A tyrosine at the end of a strand, just ahead of a proline-glycine loop, marked this site on a bacterial DUF4258 domain-containing protein. The binder was a nanobody, and both chains are numbered sequentially, without antibody numbering. Every structure and effect described here came from prediction, not measurement.

Target sequence: MIEKIRTAVSTGNIEWQKHALERMLERGISRKRVKNILLSGEIIDAYPGDKPYSSFLVYGQDDGDVIHVVAAYDDKSGTCFIITVYRPDLKYFESNLKTRRKK

Starting nanobody: QWQLVESGGGLVQAGGSLRLSCTASGRSISDYDMGWYRQTAGNEREWVAFISSDGTPIYADSVKGRFTISRDNAKNTVYLQMNSLKPEDTAVYYCARRKSGDNYEQPEIYWGQGTPVTVSS

In the starting model, the nanobody's framework residues Tyr37 and Trp47 lay against the target strand ending in that tyrosine, Tyr47. CDR2 gathered around target Pro48, Arg98 of CDR3 paired with target Asp45, and framework Arg45 and Trp111 met the target's C-terminal tail. Each step mutated the parent, the best design so far, and only improvements were carried forward.

## Step 1: Pro107

With p.Pro107Gly, the modelled interface deteriorated. This CDR3 proline had rested against target Arg100, whereas glycine only grazed Arg100 and Tyr92. A new hydrogen bond from binder Gln106 to the backbone of target Arg87 apparently could not offset the lost packing, or perhaps the looser loop.

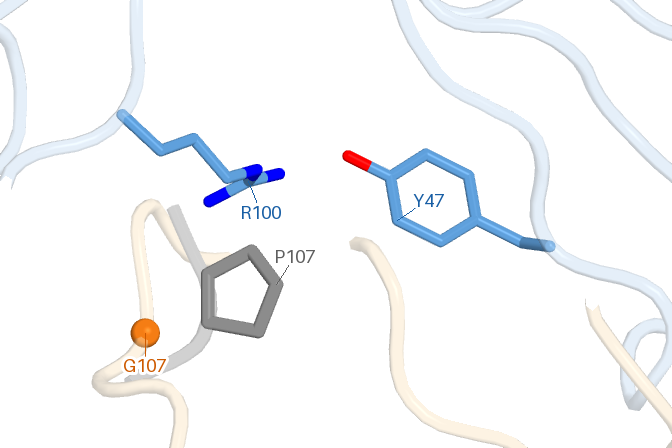
The p.Pro107Gly mutation beside target Tyr47 and Arg100, with the old side chain gray, the new residue orange and target residues blue. Dashes in these pictures mark polar contacts in a single prediction; some don't hold up in repeat predictions, and the text doesn't count them.

## Step 2: Tyr104 and Glu105

Computed binding held about steady with p.Tyr104Ala + p.Glu105Arg, so the parent stayed. Alanine gave up the tyrosine's contact with target Ile83. Next door in CDR3, arginine traded glutamate's salt bridge to target Arg27 for one to Asp50, packed against Val70 and Tyr86, and made backbone hydrogen bonds to Tyr47 and Tyr86. Gains and losses may have cancelled.

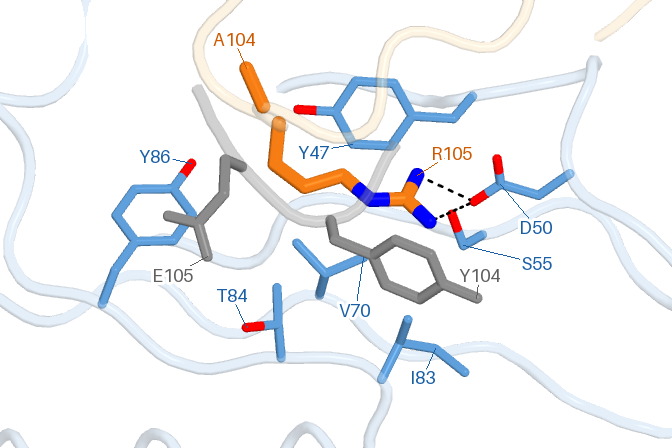
The p.Tyr104Ala + p.Glu105Arg pair among target Tyr47, Asp50, Val70, Ile83 and Tyr86.

## Step 3: Phe50, Arg98 and Ile109

The combination p.Phe50Glu + p.Arg98Ile + p.Ile109Glu was predicted to weaken binding severely. The nanobody could no longer be placed reliably. In the parent, Phe50 of CDR2 had covered target Pro48, while Arg98 and Ile109 of CDR3 had engaged target Asp45 and Arg100, respectively. Any of these changes could have been responsible.

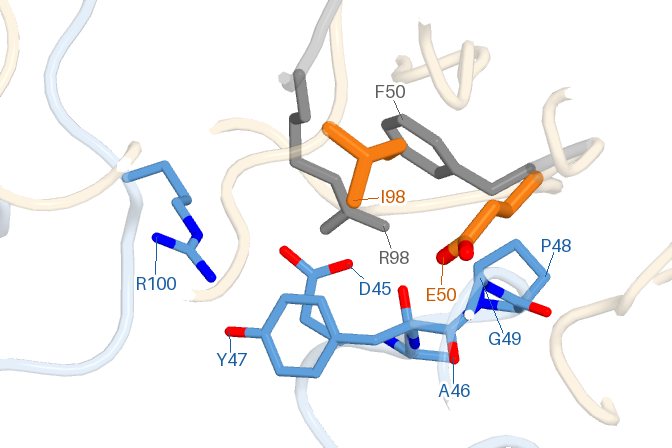
The p.Phe50Glu + p.Arg98Ile mutations laid onto the parent's pose, near target Asp45, Pro48 and Arg100.

## Step 4: Glu105

On its own, p.Glu105Pro left computed binding essentially unchanged and was not kept. Proline exchanged the salt bridge with target Arg27 for packing against Tyr86. Binder Gln106 also slipped off target Pro88 and Asp89, and binder Glu108 lost its pairing with target Lys103, suggesting that these contacts were replaceable.

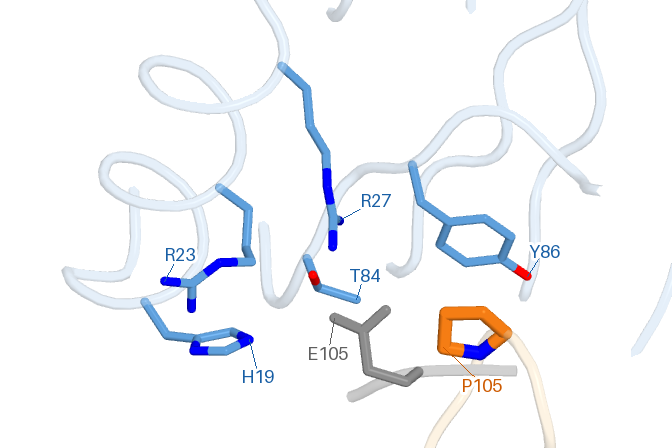
The p.Glu105Pro mutation with target His19, Arg23, Arg27, Thr84 and Tyr86.

## Step 5: Arg98, Glu105 and Pro107

Computed binding went down sharply with p.Arg98Pro + p.Glu105Asp + p.Pro107Asp. No dependable arrangement of the complex emerged. CDR3 had surrendered the arginine that paired with target Asp45 and the proline that lay on target Arg100, and a proline at 98 might also have distorted the loop's base.

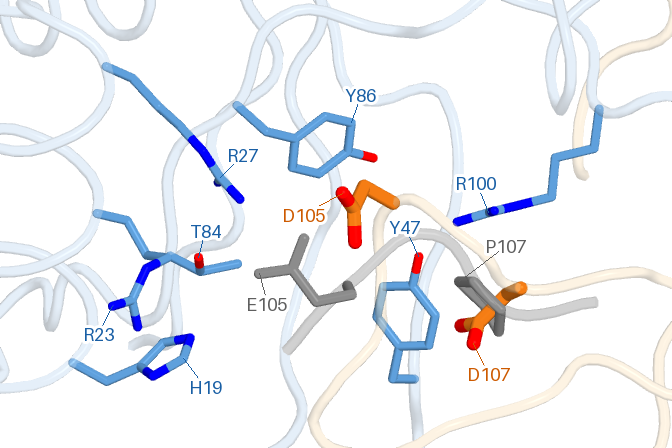
The p.Glu105Asp + p.Pro107Asp mutations with target Arg27, Tyr47, Tyr86 and Arg100.

## Step 6: Asp33

The modelled interface improved with p.Asp33Glu, and this variant became the parent. Both acids at this CDR1 position hydrogen-bonded to the backbone of target Gly49, so the contacts alone did not explain the gain. The extra methylene may have let the carboxylate reach the loop more comfortably.

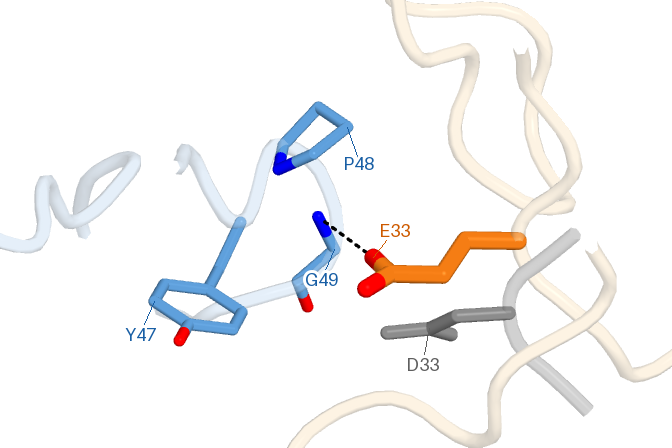
The p.Asp33Glu mutation beside target Tyr47, Pro48 and Gly49.

## Step 7: Glu33, Tyr104 and Gln106

Together, p.Glu33Val + p.Tyr104Ile + p.Gln106Trp were expected to hurt badly. Valine touched target Pro48 but could not hydrogen-bond to Gly49. In this parent, binder Tyr104 lay against target Tyr47 and hydrogen-bonded to Asp50; isoleucine offered only packing, on Tyr47 and Val70. Tryptophan kept glutamine's contact with target Tyr92. The lost hydrogen bonds seemed the likeliest cause.

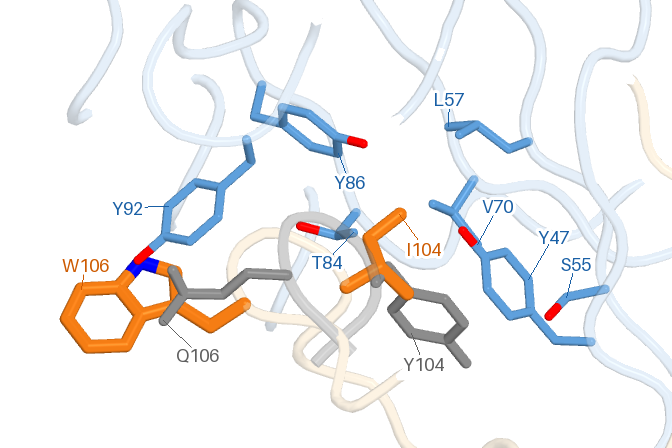
The p.Tyr104Ile + p.Gln106Trp mutations among target Tyr47, Val70, Tyr86 and Tyr92.

## Step 8: Glu33

The single mutation p.Glu33Met was predicted to weaken binding greatly. Methionine settled against target Tyr47 and Pro48 but lost the hydrogen bond to the Gly49 backbone. As with valine, hydrophobic contact appeared a poor substitute for a polar partner to that loop.

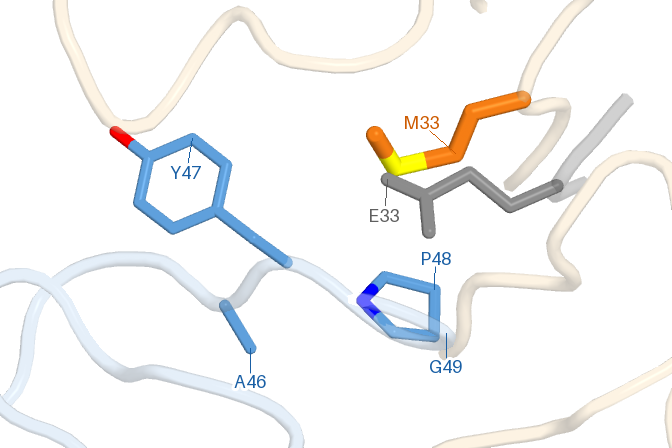
The p.Glu33Met mutation beside target Ala46, Tyr47, Pro48 and Gly49.

## Step 9: Ile51 and Ser100

The pair p.Ile51Tyr + p.Ser100Asp made no real difference to computed binding and was dropped. Before and after, position 51 in CDR2 only brushed target Pro48, as position 100 in CDR3 did target Gly49. Neighbouring contacts shifted, with binder Asn103 reaching target Tyr47 and binder Glu105 leaving target Tyr86, but the mutated sites looked peripheral.

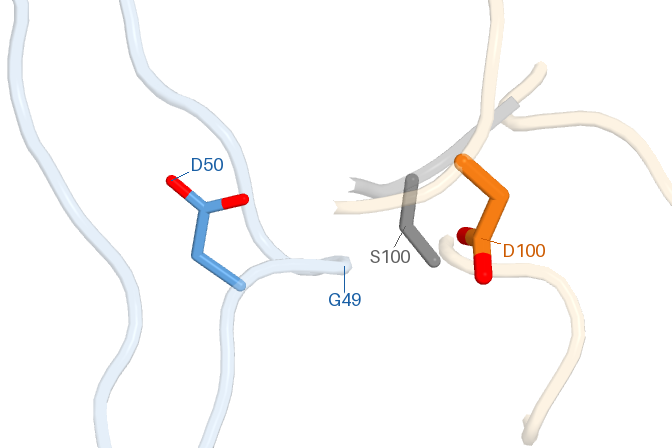
The p.Ser100Asp mutation near target Gly49 and Asp50.

## Step 10: Thr56 and Gln106

Computed binding went up with p.Thr56Ile + p.Gln106Asp, and both were carried forward. Aspartate kept the contact with target Tyr92 and added a salt bridge to Lys103 in the basic tail. The CDR2 isoleucine merely skimmed target Pro48, Lys51 and Ser54. Binder Tyr104 gained a backbone hydrogen bond to target Tyr47 and packing on Thr84, while framework Asp61 bonded to the backbone of target Met1. The new charge pair was a plausible contributor, though it was not tested alone.

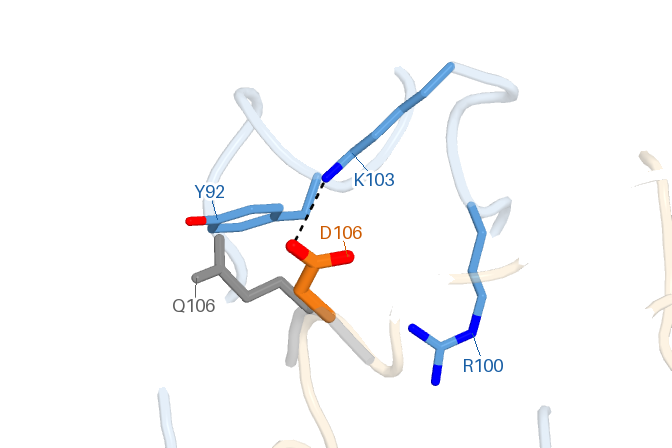
The p.Gln106Asp mutation with target Tyr92, Arg100 and Lys103.

## Step 11: Tyr104

With p.Tyr104Gly, the modelled interface deteriorated drastically, leaving no trustworthy placement of the nanobody. The tyrosine had nestled among target Tyr47, Asp50, Val70, Ile83 and Thr84, hydrogen-bonding to Asp50. It had probably become an anchor for CDR3. Alanine had been tolerated in step 2, but the tyrosine was less engaged then, and the accompanying arginine reached much of this same patch.

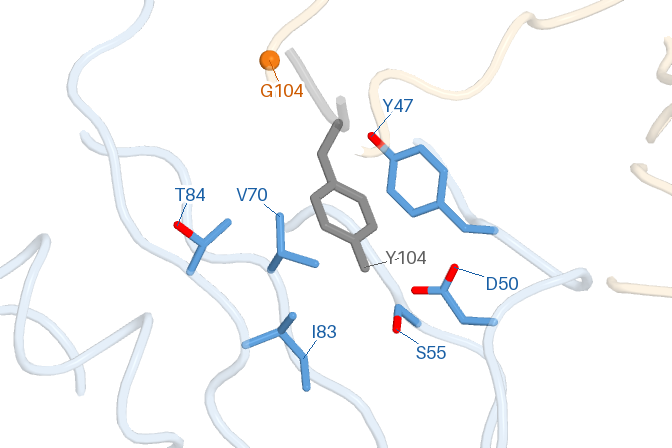
The p.Tyr104Gly variant laid onto the parent's pose, among target Tyr47, Asp50, Val70, Ile83 and Thr84.

## Step 12: Arg98

By itself, p.Arg98Met sent computed binding steeply down. Arginine had formed a salt bridge with target Asp45 and a hydrogen bond to the Ala46 backbone; methionine scarcely reached either. Framework Arg45 also lost its pairing with target Glu94. Since methionine is long and flexible too, the charged guanidinium was probably what mattered.

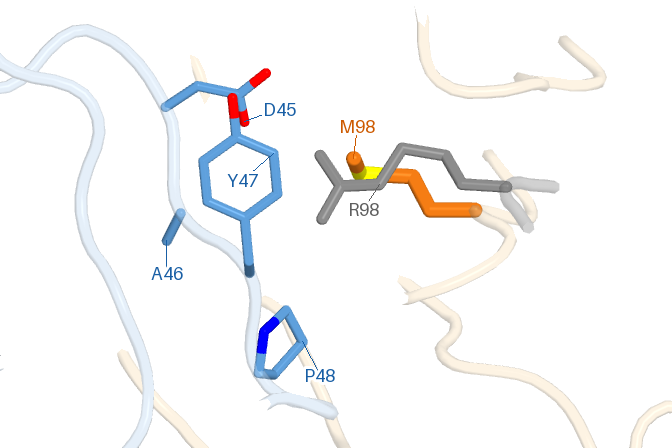
The p.Arg98Met mutation opposite target Asp45, Ala46, Tyr47 and Pro48.

## Step 13: Ile56 and Glu105

The pair p.Ile56Thr + p.Glu105Pro was expected to hurt. Position 56 remained marginal. In this parent, Glu105 lay against target Tyr86, Tyr92 and Phe93 and hydrogen-bonded to the Asp89 backbone; proline retained only Tyr86 and a backbone bond to target Arg100. Glutamate's fuller role could explain the contrast with step 4, although the reversion at 56 may have contributed.

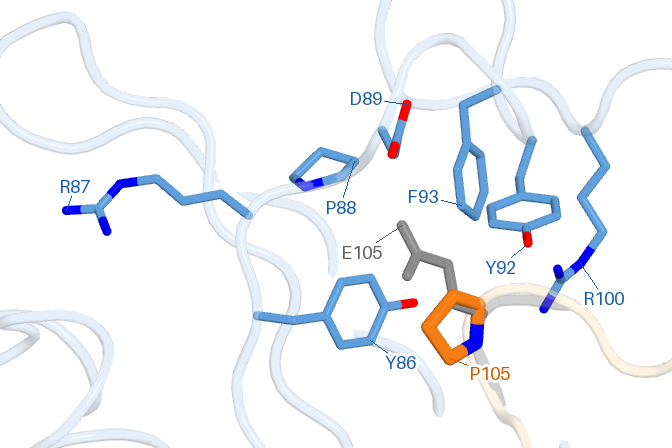
The p.Glu105Pro mutation among target Tyr86, Asp89, Tyr92, Phe93 and Arg100.

## Step 14: Ile58

The modelled interface deteriorated markedly with p.Ile58Phe. This CDR2 isoleucine had fitted against target Ala46, Pro48 and Phe56, whereas the ring met Ser54 instead of Ala46. Farther off, binder Asp61 lost target Met1 and binder Tyr104 lost target Thr84, as though the added bulk had nudged the whole nanobody.

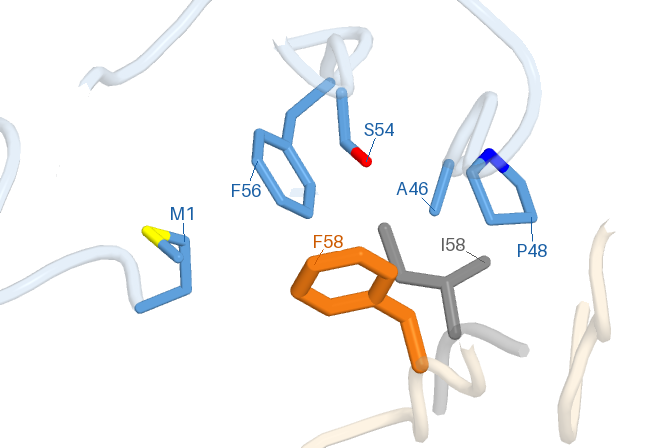
The p.Ile58Phe mutation with target Met1, Ala46, Pro48, Ser54 and Phe56.

## Step 15: Arg98 and Glu105

Combining p.Arg98Trp + p.Glu105Tyr was predicted to weaken binding substantially. Tryptophan leaned on target Pro48 in place of arginine's bonds to Asp45 and Ala46. Tyrosine stayed against target Tyr86 and Tyr92 but lost Phe93 and the bond to Asp89. Judging from step 12, removing the arginine could have been enough.

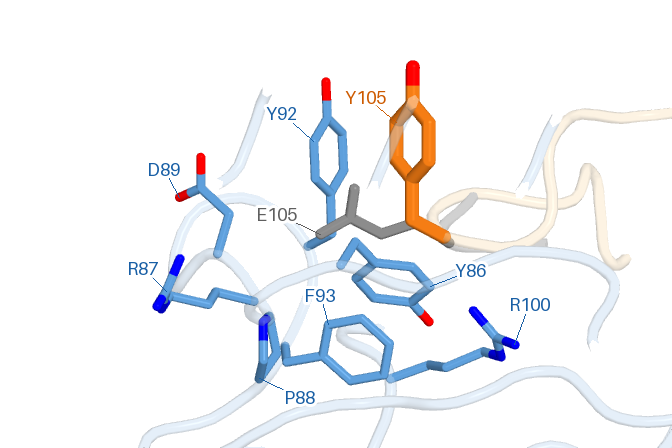
The p.Glu105Tyr mutation among target Tyr86, Asp89, Tyr92, Phe93 and Arg100.

## Step 16: Ile56 and Tyr104

With p.Ile56Thr + p.Tyr104Leu, computed binding fell a long way. Threonine, like isoleucine, made only glancing contact. Leucine held on to target Tyr47 and Val70 but lost Asp50, Ile83, Thr84 and the tyrosine's hydrogen bonds, and binder Glu105 let go of target Asp89. An aliphatic side chain seemed unable to replace the ring and its hydroxyl, though this step did not isolate that.

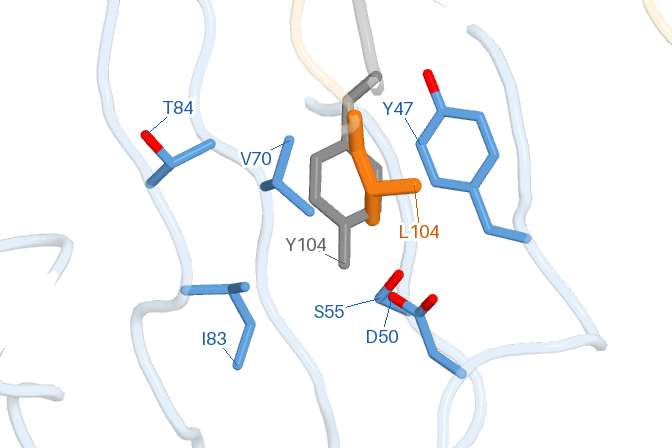
The p.Tyr104Leu mutation among target Tyr47, Asp50, Val70, Ile83 and Thr84.

## Step 17: Ser30, Ile58 and Ser100

The combination p.Ser30Lys + p.Ile58Val + p.Ser100Ala was predicted to strengthen binding and became the parent. Position 30 in CDR1 had no lasting target contact, and position 100 still only brushed target Gly49. Valine preserved the packing on target Ala46, Pro48 and Phe56. Framework Trp47 and Asp61 gained hydrogen bonds to the backbones of target Ile43 and Ile2, respectively, although binder Lys64 came near the like-charged target Lys4. The smaller valine may have allowed closer seating, but no single mutation could be credited.

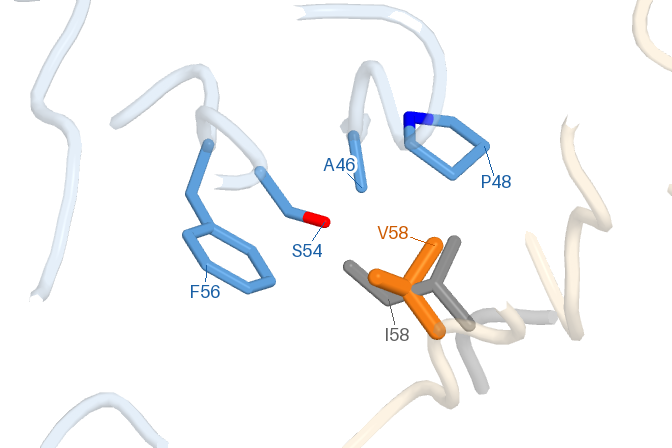
The p.Ile58Val mutation with target Ala46, Pro48, Ser54 and Phe56.

## Step 18: Phe50 and Glu105

Computed binding went down with p.Phe50Lys + p.Glu105Asn. Lysine stayed on target Pro48 and took over the bonds to Asp45 and Ala46, which binder Arg98 lost, while binder Glu33 lost its bond to target Gly49. Asparagine kept target Tyr86 but not Asp89, Tyr92 or Arg100. The lysine seemed to compete with Arg98, though either mutation could have caused the decline.

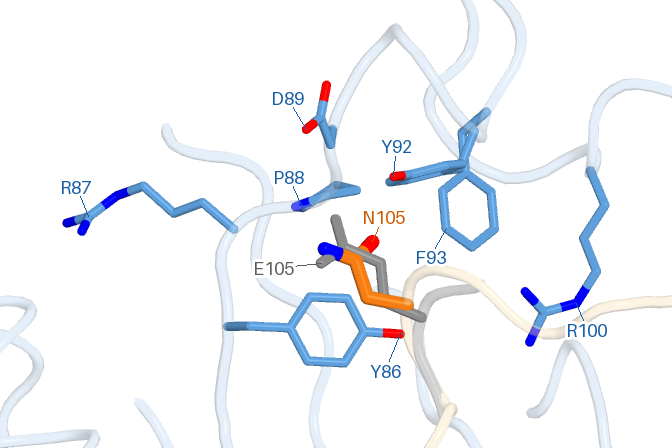
The p.Glu105Asn mutation among target Tyr86, Asp89, Tyr92 and Arg100.

## What the predictions favored

The best design came from step 17, and its confidently modelled interface was far better than the starting one. It carried p.Ser30Lys + p.Asp33Glu + p.Thr56Ile + p.Ile58Val + p.Ser100Ala + p.Gln106Asp.

Final nanobody: QWQLVESGGGLVQAGGSLRLSCTASGRSIKDYEMGWYRQTAGNEREWVAFISSDGIPVYADSVKGRFTISRDNAKNTVYLQMNSLKPEDTAVYYCARRKAGDNYEDPEIYWGQGTPVTVSS

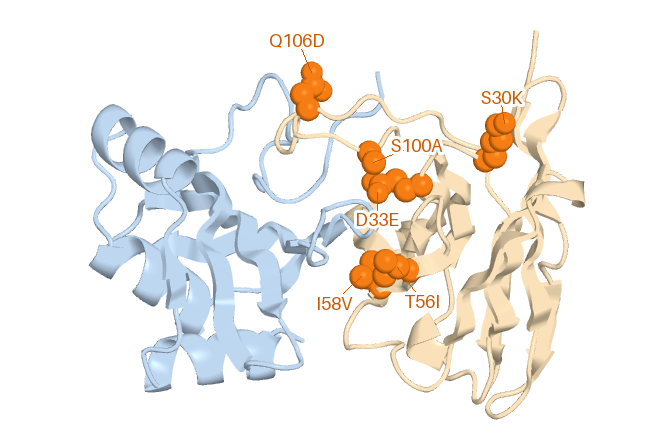
The final complex, with the target pale blue, the nanobody pale orange and side chains that differ from the start as orange spheres.

The predictions favored a binder that met the polar groups along the target's Asp45 to Asp50 segment. That meant arginine at binder position 98 for target Asp45 and the Ala46 backbone, glutamate at 33 for the Gly49 backbone, and tyrosine at 104 to fill the patch around Tyr47, Val70 and Ile83 while bonding to Asp50.

Around this core, they favored a compact branched side chain at binder position 58, proline at 107 against target Arg100 and, less certainly, phenylalanine at 50 over target Pro48, glutamate at 105 by target Asp89 and aspartate at 106 facing target Lys103. Framework Tyr37, Arg45, Trp47 and Trp111 also lined the interface but were never varied. The things to avoid were hydrophobic replacements at 33 or 98, an aromatic ring at 58, trimming a well-seated Tyr104, and possibly a second positive charge competing for target Asp45.